Questions and answers on a nanobody against a RelE/ParE family toxin

The target is a type II toxin-antitoxin system toxin of the RelE/ParE family, from Cyanophyceae: MTHRILITPLANQDIDAHVNYLRVYNEKAAFRLFDAIRLTLTQIAKIPKIGVSYPLQNSRLAGLRKWPVKDFSNYIIFYLEKPEQIEVVRILHGARDVRFVLENDSSLD
The binder is a nanobody, numbered like the target straight along its chain, and it starts as: EVQLVESGGGLVQAGESLRLSCAASGSLGTYYYMGWYRQPPGKQREGVAAINYSGSTEYAESVKGRFAISKANAKNTVYLQMNSLRPEDTAVYYCKVRGLLYDYWGQGTQVTVSS

Modelled complex:
Amino acid sequence: MTHRILITPLANQDIDAHVNYLRVYNEKAAFRLFDAIRLTLTQIAKIPKIGVSYPLQNSRLAGLRKWPVKDFSNYIIFYLEKPEQIEVVRILHGARDVRFVLENDSSLD
Amino acid sequence: EVQLVESGGGLVQAGESLRLSCAASGSLGTYYYMGWYRQPPGKQREGVAAINYSGSTEYAESVKGRFAISKANAKNTVYLQMNSLRPEDTAVYYCKVRGLLYDYWGQGTQVTVSS
Repeated sequence: MTHRILITPLANQDIDAHVNYLRVYNEKAAFRLFDAIRLTLTQIAKIPKIGVSYPLQNSRLAGLRKWPVKDFSNYIIFYLEKPEQIEVVRILHGARDVRFVLENDSSLD
Repeated sequence: EVQLVESGGGLVQAGESLRLSCAASGSLGTYYYMGWYRQPPGKQREGVAAINYSGSTEYAESVKGRFAISKANAKNTVYLQMNSLRPEDTAVYYCKVRGLLYDYWGQGTQVTVSS
């Protein structure tokens, strides 16, 4: 059964920032990243447990999984599986301090 | 959830201009394109103009040179400047956004062009 995907406001901002940053250097690559995010999210919706468990002390993110964007593996999708829903929490570049960012994420209140 | 609200429609005389606005509420984020569609009386909905995230535009042949689409990303708003209006432009005009995963439609705004 395919889950419905919910993209949080911060995850939307992440996508916008990544696409706009890449567009400075290569507009075609920016479009490919945007489409790769869509394709990867479709894959997660079909196979919600495909992502690797990513445990944090932040209890709001209990059950968090991570999965790299197809063909853009430095971009990592962090998501929660919920009944009939995939909640995309963040999409972060692997060069960032991902654990610090996620442990301090309060936007999901 | 994203809601689209159109405004700027009305009754005008042939040759006059109108500017339509479409504001998105909620967390829209990045998108493939924003655009305008119209449904003339008794006809199927048809595409009018579109603008993608890079700012590239496309127009229906019947409106090229008369209509101009633009956007204000900071306000999540897309505009349609309609110049040299003709009676055949009479329609309900709908805003559309093709998002990453879902399409969003406005409720429509009436444009009536009298001869």
Every structure and every verdict below is computed by a model; nothing here has been measured in a laboratory.

Q: Take the starting nanobody as our template. We make three edits at once, T30→S/L100→I/Y102→S, the first in the binder's first binding loop (CDR1) and the other two in its third (CDR3). Would this mutant bind the target better or worse than the template?

A: Better than the template, by prediction, and by a wide margin. All three edits are carried forward. Before the change, the binder's T30 hydrogen-bonds to the target's D16 and rests against F34. As S30 it keeps a bond to D16, adds several to N12, one of them through its own backbone, and touches I15. L100 lies against the target's F34 and R38, whereas I100 reaches a greasy group: I7, I15, F34 and I37. Y102 gives up its contact with R4 and its bond to the backbone of I5, and S102 only grazes R38. The whole pose also shifts, and the binder's Y32 gains contact with V19 and A30. An oily side chain among oily neighbors probably helps, but the three edits arrive together, so none can claim the credit.

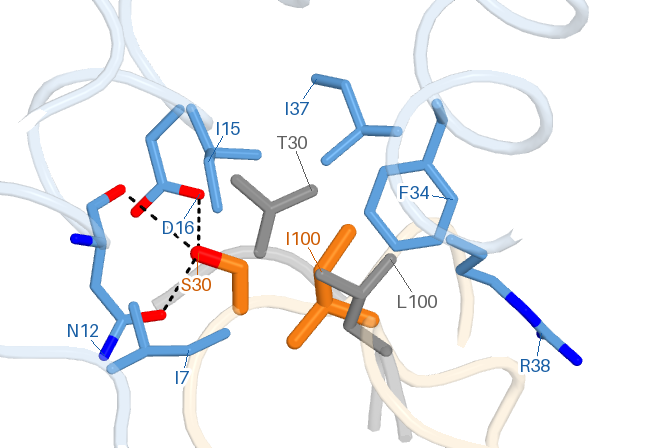
T30→S and L100→I, with the old side chains in gray, the new ones in orange and the target's I7, N12, I15, D16, F34, I37 and R38 in blue. These views use one predicted model apiece and draw its polar contacts as dashes; the text counts only contacts that most of the models share.

Q: Now the template carries S30, I100 and S102. We try Y53→H/R98→S/I100→V, one edit in the second loop (CDR2) and two in CDR3. Would these make the binder better?

A: Probably not; the mutant looks far worse, and the template stays. In the template, Y53 sits against the target's D16. R98 touches F31 and forms a salt bridge with D35, though it also lies near the like charge of R38. I100 fills the greasy patch around I7, I15, F34 and I37. With the edits in place, the model finds no placement it trusts, so there are no new contacts to read. Serine carries no charge to pair with D35, which may be part of the trouble, but the trio cannot be pulled apart.

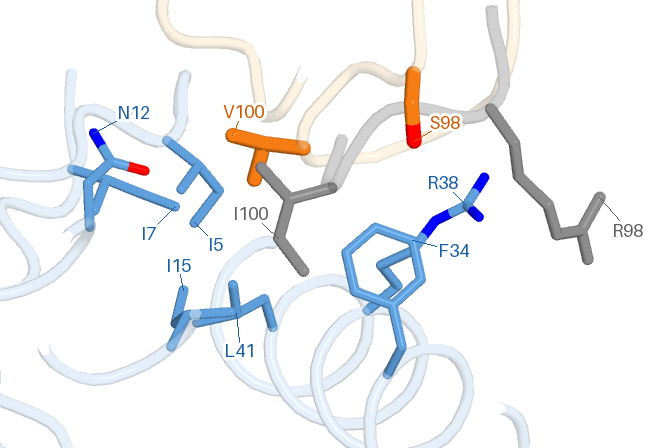
R98→S and I100→V, beside the target's I5, I7, N12, I15, F34, R38 and L41.

Q: Stay at position 98 in CDR3 and make one edit, R98→K, trading one positive side chain for another. What is your best estimate: does it strengthen, weaken or preserve binding to the target?

A: It strengthens it, by this estimate, and the gain is a plain one. K98 joins the template. R98 touches the target's F31, pairs with D35 and sits close to the positive R38. K98 keeps all of that, the awkward nearness to R38 included, and also rests against F34. The likely reason is that lysine holds on to the charge that D35 wants while its carbon chain adds some oily contact.

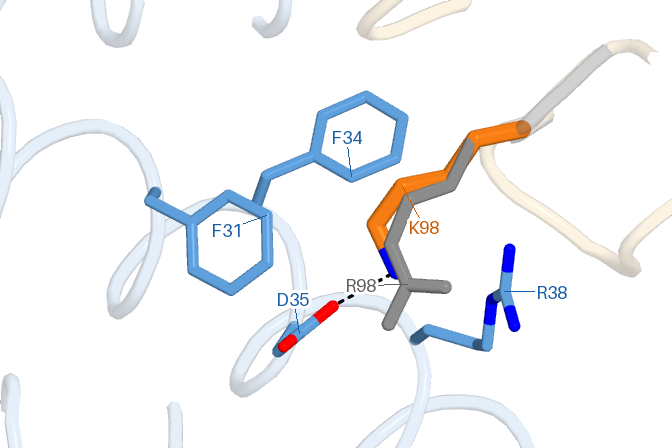
R98→K, beside the target's F31, F34, D35 and R38.

Q: If that position touches two phenylalanines, F31 and F34, why not offer it a large aromatic ring? Does the K98→W mutant show enhanced affinity over the template?

A: No, it is predicted to be much diminished, and K98 stays. W98 does find neighbors: it lies against the target's F31, F34, D35 and R38. What it lacks is a charge, so the salt bridge to D35 is gone. Elsewhere, the binder's Y53 also loses its hydrogen bond to D16. The inference is that ring contact here does not make up for the missing positive charge.

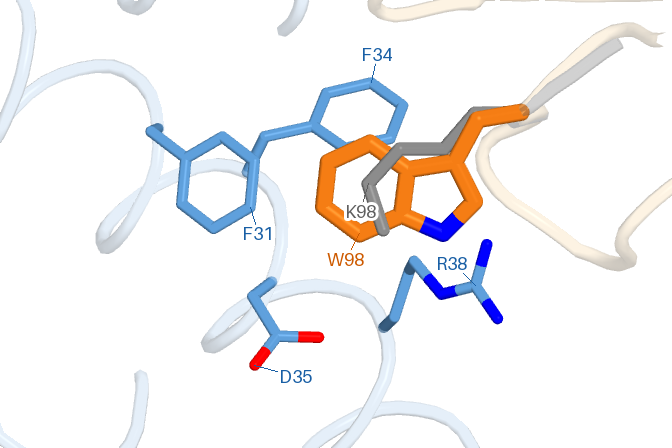
K98→W, beside the target's F31, F34, D35 and R38.

Q: Move to the far end of CDR3, where the binder's D103 faces the target's R38. Would the D103→R mutant bind the target better or worse than the template?

A: Worse than the template, by a large predicted margin, so D103 is kept. In the template, D103 forms a salt bridge with R38. The edit reverses the charge, and the model no longer commits to any placement of the binder. Two positive side chains repel each other, and that is the probable reason.

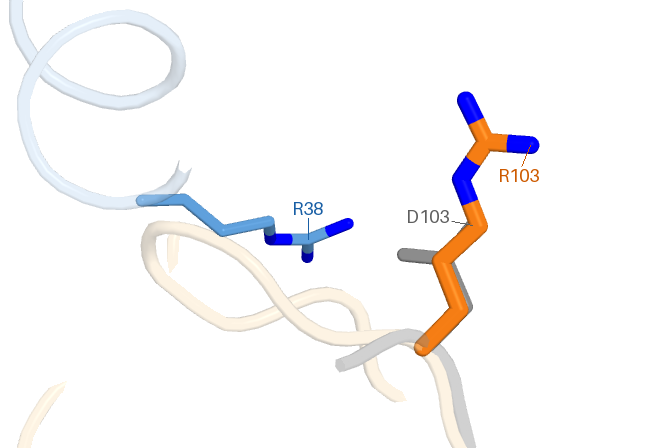
D103→R, with the mutant laid onto the earlier design's pose, beside the target's R38.

Q: Next to K98 in CDR3 sits a glycine, which has no side chain to speak of. Would G99→V make the binder better?

A: Probably not; it looks far worse, and the glycine remains. G99 works through its backbone, which hydrogen-bonds to the target's R38. With valine there, the predicted pose is too uncertain to say what becomes of that bond. Valine adds bulk where there was almost none, and crowding is a fair guess at the cause, though the contacts cannot confirm it.

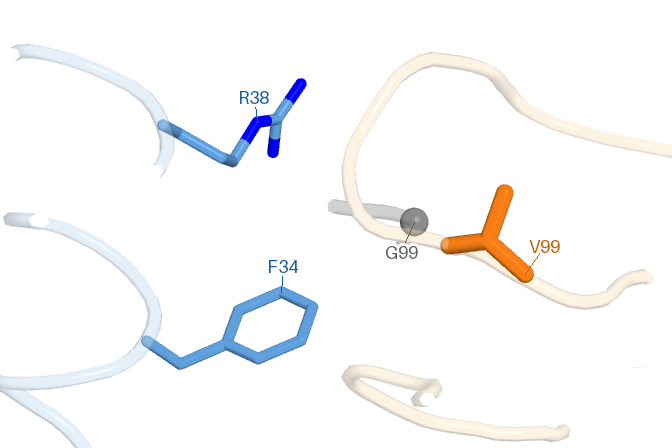
G99→V, beside the target's F34 and R38.

Q: Here is another set of three, Y32→L/K98→L/S102→D, with one edit in CDR1 and two in CDR3. Could you estimate whether it strengthens, weakens or preserves binding to the target?

A: It weakens it, by this estimate, and severely; the template is unchanged. Y32 is a busy residue. It touches the target's V19, R23, A30, F31 and F34, and hydrogen-bonds to the backbone of F31. K98 holds its salt bridge with D35, and S102 bonds to R38 through its own backbone. In the mutant none of these can be read, because no reliable pose comes back. Leucine at 98 cannot pair with D35, which fits the earlier results there, but the share owed to each edit is unknown.

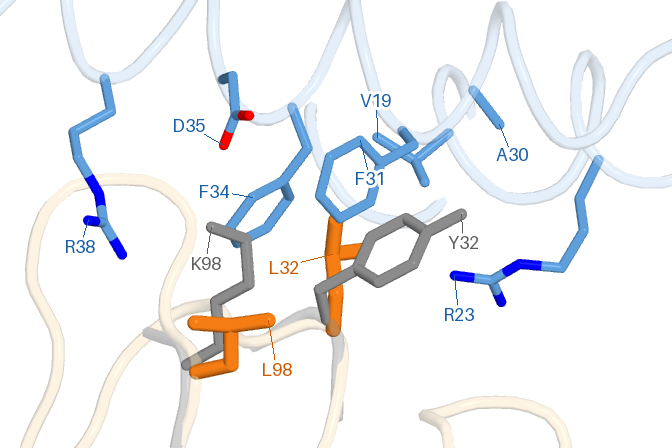
Y32→L and K98→L, with the mutant laid onto the earlier design's pose, beside the target's V19, R23, A30, F31, F34, D35 and R38.

Q: Let us look at Y32 alone, in CDR1, and give it a long positive side chain. Does the Y32→R mutant show enhanced affinity over the template?

A: No, diminished, and heavily so by prediction. Y32 stays. The tyrosine's broad contact with V19, R23, A30, F31 and F34 has no dependable replacement, since the model cannot settle where the mutant sits. Arginine has no aromatic ring to lay against those residues, and that loss is the likeliest explanation.

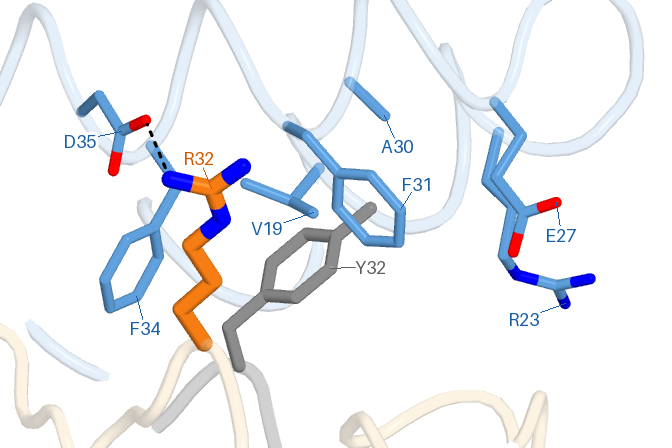
Y32→R, beside the target's V19, R23, E27, A30, F31, F34 and D35.

Q: One step back along CDR1 is a second tyrosine, Y31. The edit Y31→F removes only its hydroxyl group. Would this mutant bind the target better or worse than the template?

A: Neither; the prediction is about the same, and the template keeps Y31. The tyrosine only grazes the target's F34, and the phenylalanine does likewise. The hydroxyl makes no listed contact with the target, so it is no surprise that little changes without it.

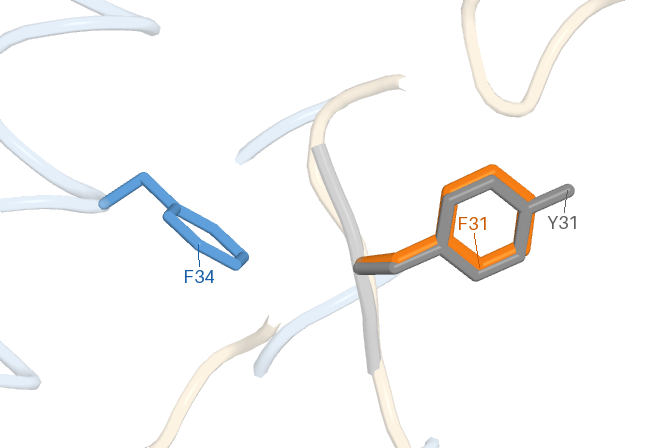
Y31→F, beside the target's F34.

Q: Still in CDR1, G29 has only a glancing contact with the target's N12. Would G29→L, which puts an oily side chain there, make the binder better?

A: Probably not; it looks far worse, and G29 is kept. The template's contact at this position is so slight that its loss hardly accounts for a fall of this size. The mutant gives no pose firm enough to show what goes wrong. Leucine is much larger than glycine, so the loop may not tolerate the bulk, but that is only a guess.

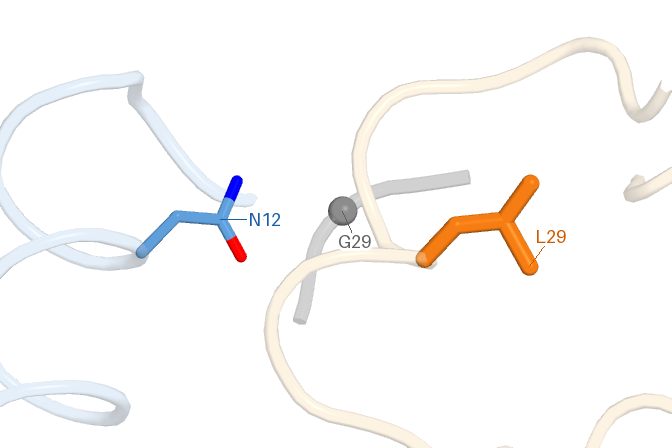
G29→L, with the mutant laid onto the earlier design's pose, beside the target's N12.

Q: Turn to CDR2, where Y53 touches the target's D16 and hydrogen-bonds to it. We edit Y53→N, a smaller polar side chain. In your best estimate, does this strengthen, weaken or preserve binding?

A: It strengthens it, by this estimate, by a plain margin, and N53 enters the template. The contacts with D16 disappear, and N53 hydrogen-bonds to the target's R23 instead. A small polar side chain evidently can serve here, yet one bond exchanged for another does not really explain the gain.

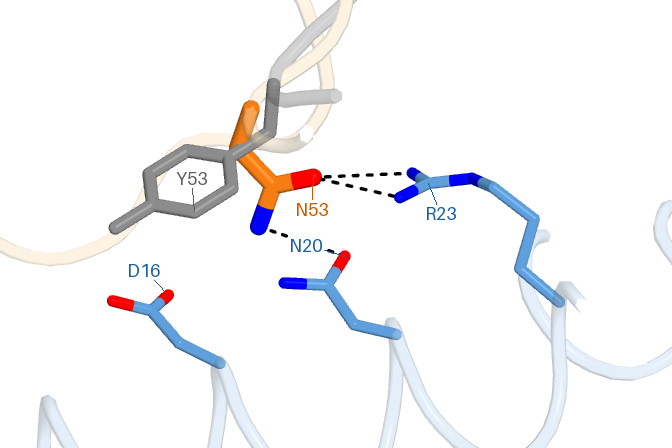
Y53→N, beside the target's D16, N20 and R23.

Q: With N53 in place, return to Y32, which now also hydrogen-bonds to the target's E27. Glutamine is polar and uncharged. Does the Y32→Q mutant show enhanced affinity over the template?

A: No, it is predicted to be far weaker, and the tyrosine stays. Q32 still touches F31 and F34, but it loses V19, R23 and A30, along with the bonds to E27 and the backbone of F31. Other contacts loosen too: N53 drops its bond to R23, and K98 no longer touches F31. Glutamine is smaller than tyrosine and has no ring, so it probably covers too little of this surface.

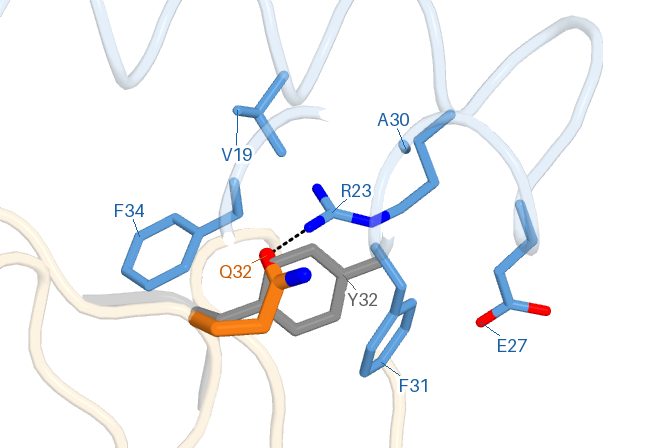
Y32→Q, beside the target's V19, R23, E27, A30, F31 and F34.

Q: In CDR3, L101 rests against two oily residues of the target, I5 and I7. Suppose we enlarge it. Would the L101→W mutant bind better or worse than the template?

A: Worse than the template, and by a large margin in the prediction, so L101 remains. What makes this instructive is that W101 keeps I5 and I7 and even adds L41. The one listed loss is elsewhere, where the neighboring I100 gives up its backbone hydrogen bond to the target's R38. Tryptophan's greater size may disturb its surroundings, but the contacts alone do not account for so large a drop.

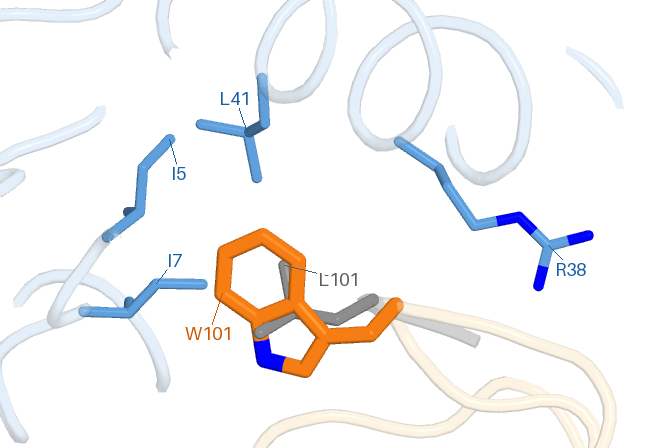
L101→W, beside the target's I5, I7, R38 and L41.

Q: Now a mixed set, N52→D/K98→I/G99→E, with the first edit in CDR2 and the others in CDR3. Would it make the binder better?

A: Probably not; it looks far worse, and none of the three is kept. One part seems attractive: N52 merely touches the target's R23, while D52 forms a salt bridge with it and also touches F31. Against that, I98 keeps only R38 and loses the pairing with D35. E99 still makes the backbone bond to R38. The pose shifts, and S30 loses its bonds to N12. An uncharged residue at 98 is a plausible culprit, though three edits together leave that unproven.

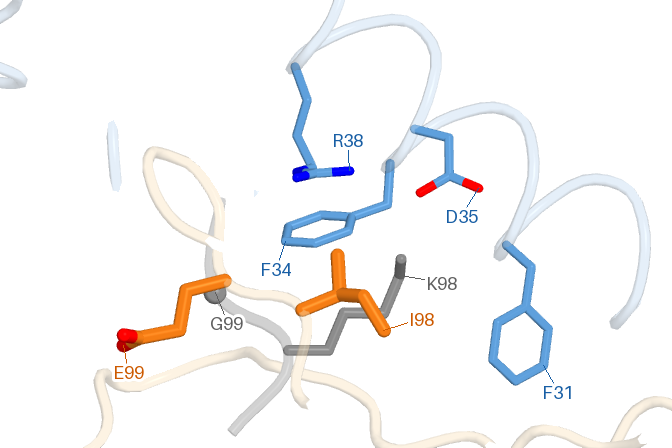
K98→I and G99→E, beside the target's F31, F34, D35 and R38.

Q: Let us isolate position 98 once more, with phenylalanine this time. Does K98→F strengthen, weaken or preserve binding to the target, in your best estimate?

A: It weakens it, by this estimate, and greatly; K98 holds its place. The lysine touches F31 and F34 and pairs with D35. For F98 the model offers no placement to rely on. Like tryptophan, phenylalanine is aromatic but uncharged, and the lost partner for D35 again looks like the best explanation.

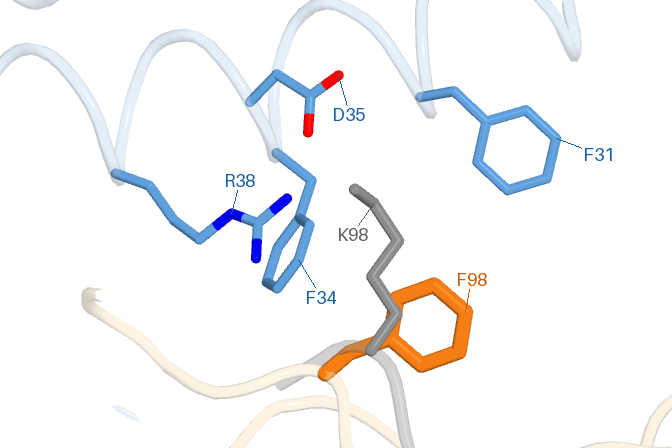
K98→F, beside the target's F31, F34, D35 and R38.

Q: One more trio, S30→D/S54→N/K98→L, takes an edit from each of the three loops. Does this mutant show enhanced affinity over the template?

A: No, sharply diminished, according to the prediction, and the template stands. S30 brings its bonds to N12 and D16 and its contact with I15. S54 only brushes N20 and R23, and K98 has its salt bridge with D35. The mutant yields no trustworthy pose. Leucine at 98 removes the charge yet again, which may well matter, but the effects of D30 and N54 remain hidden behind it.

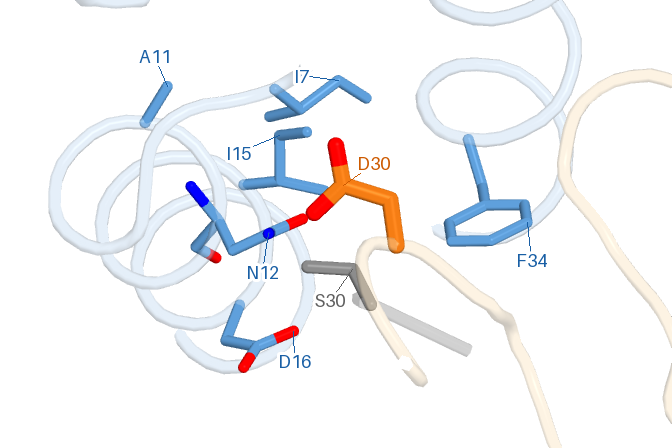
S30→D, with the mutant laid onto the earlier design's pose, beside the target's I7, A11, N12, I15, D16 and F34.

Q: Finally, G29 in CDR1 again, this time with a negative side chain. Would the G29→E mutant bind the target better or worse than the template?

A: Worse than the template, by a large predicted margin, so the glycine stays. E29 makes no lasting contact with the target. The listed losses lie elsewhere: Y32 drops its bond to the backbone of F31, and I100 and S102 drop their backbone bonds to R38. Glutamate, like leucine, is far bulkier than glycine, so poor tolerance of size is a reasonable inference, though not a demonstrated one.

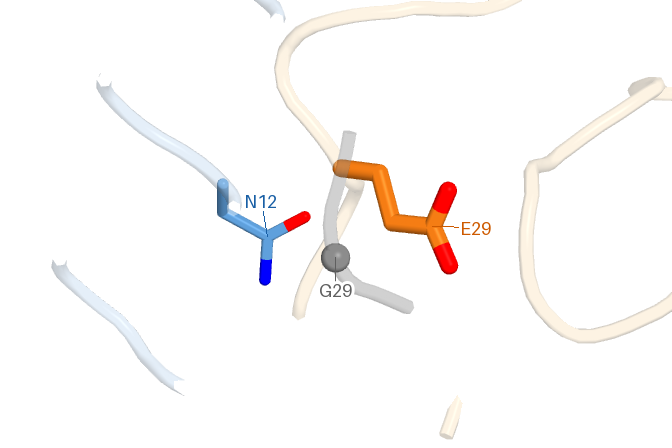
G29→E, beside the target's N12.

The overall best is therefore the template as it now stands, with T30→S, Y53→N, R98→K, L100→I and Y102→S, and it is predicted to be far better than the starting nanobody: EVQLVESGGGLVQAGESLRLSCAASGSLGSYYYMGWYRQPPGKQREGVAAINNSGSTEYAESVKGRFAISKANAKNTVYLQMNSLRPEDTAVYYCKVKGILSDYWGQGTQVTVSS

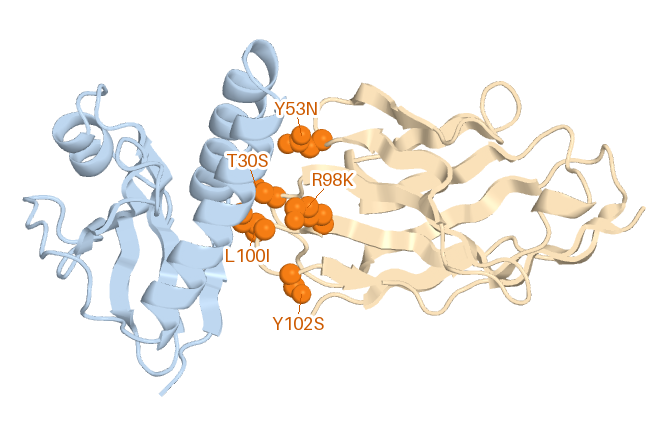
The whole final complex, with the target in pale blue, the binder in pale orange and the side chains that differ from the start as orange spheres.

So what does this target want from a binder? The predictions favor a positive side chain at 98, and lysine over arginine, to pair with the target's D35 beside F31 and F34. Tryptophan and phenylalanine each fail there alone, and every set that removes the charge fails too. They favor tyrosine at 32, spread over V19, R23, A30, F31 and F34; arginine and glutamine each fail alone, and leucine fails in company. At 103 they favor a negative side chain facing the target's R38, and they warn against a positive one.

The oily patch around I5, I7, I15, F34 and I37 is met by I100 and L101. Leucine at 101 is favored over tryptophan, so more contact is not always better. Isoleucine at 100 came in with a winning set, and valine there was tried only in a losing one, so the preference is less certain. Small residues matter as well. G29 should stay glycine, since both larger side chains fail alone; G99 probably should too, with valine failing alone and glutamate only in a set. At 53, asparagine is favored over tyrosine. Serine at 30 bonds well to N12 and D16, and serine at 102 bonds to R38 through its backbone, but neither was tested by itself. Position 31 seems indifferent to losing its hydroxyl.

The habits to avoid, then, are giving up the charge at 98, reversing the one at 103, taking the ring away from 32, and adding bulk at 29, 99 or 101. All of this is what the model expects, and whether any of these nanobodies truly binds is still unknown.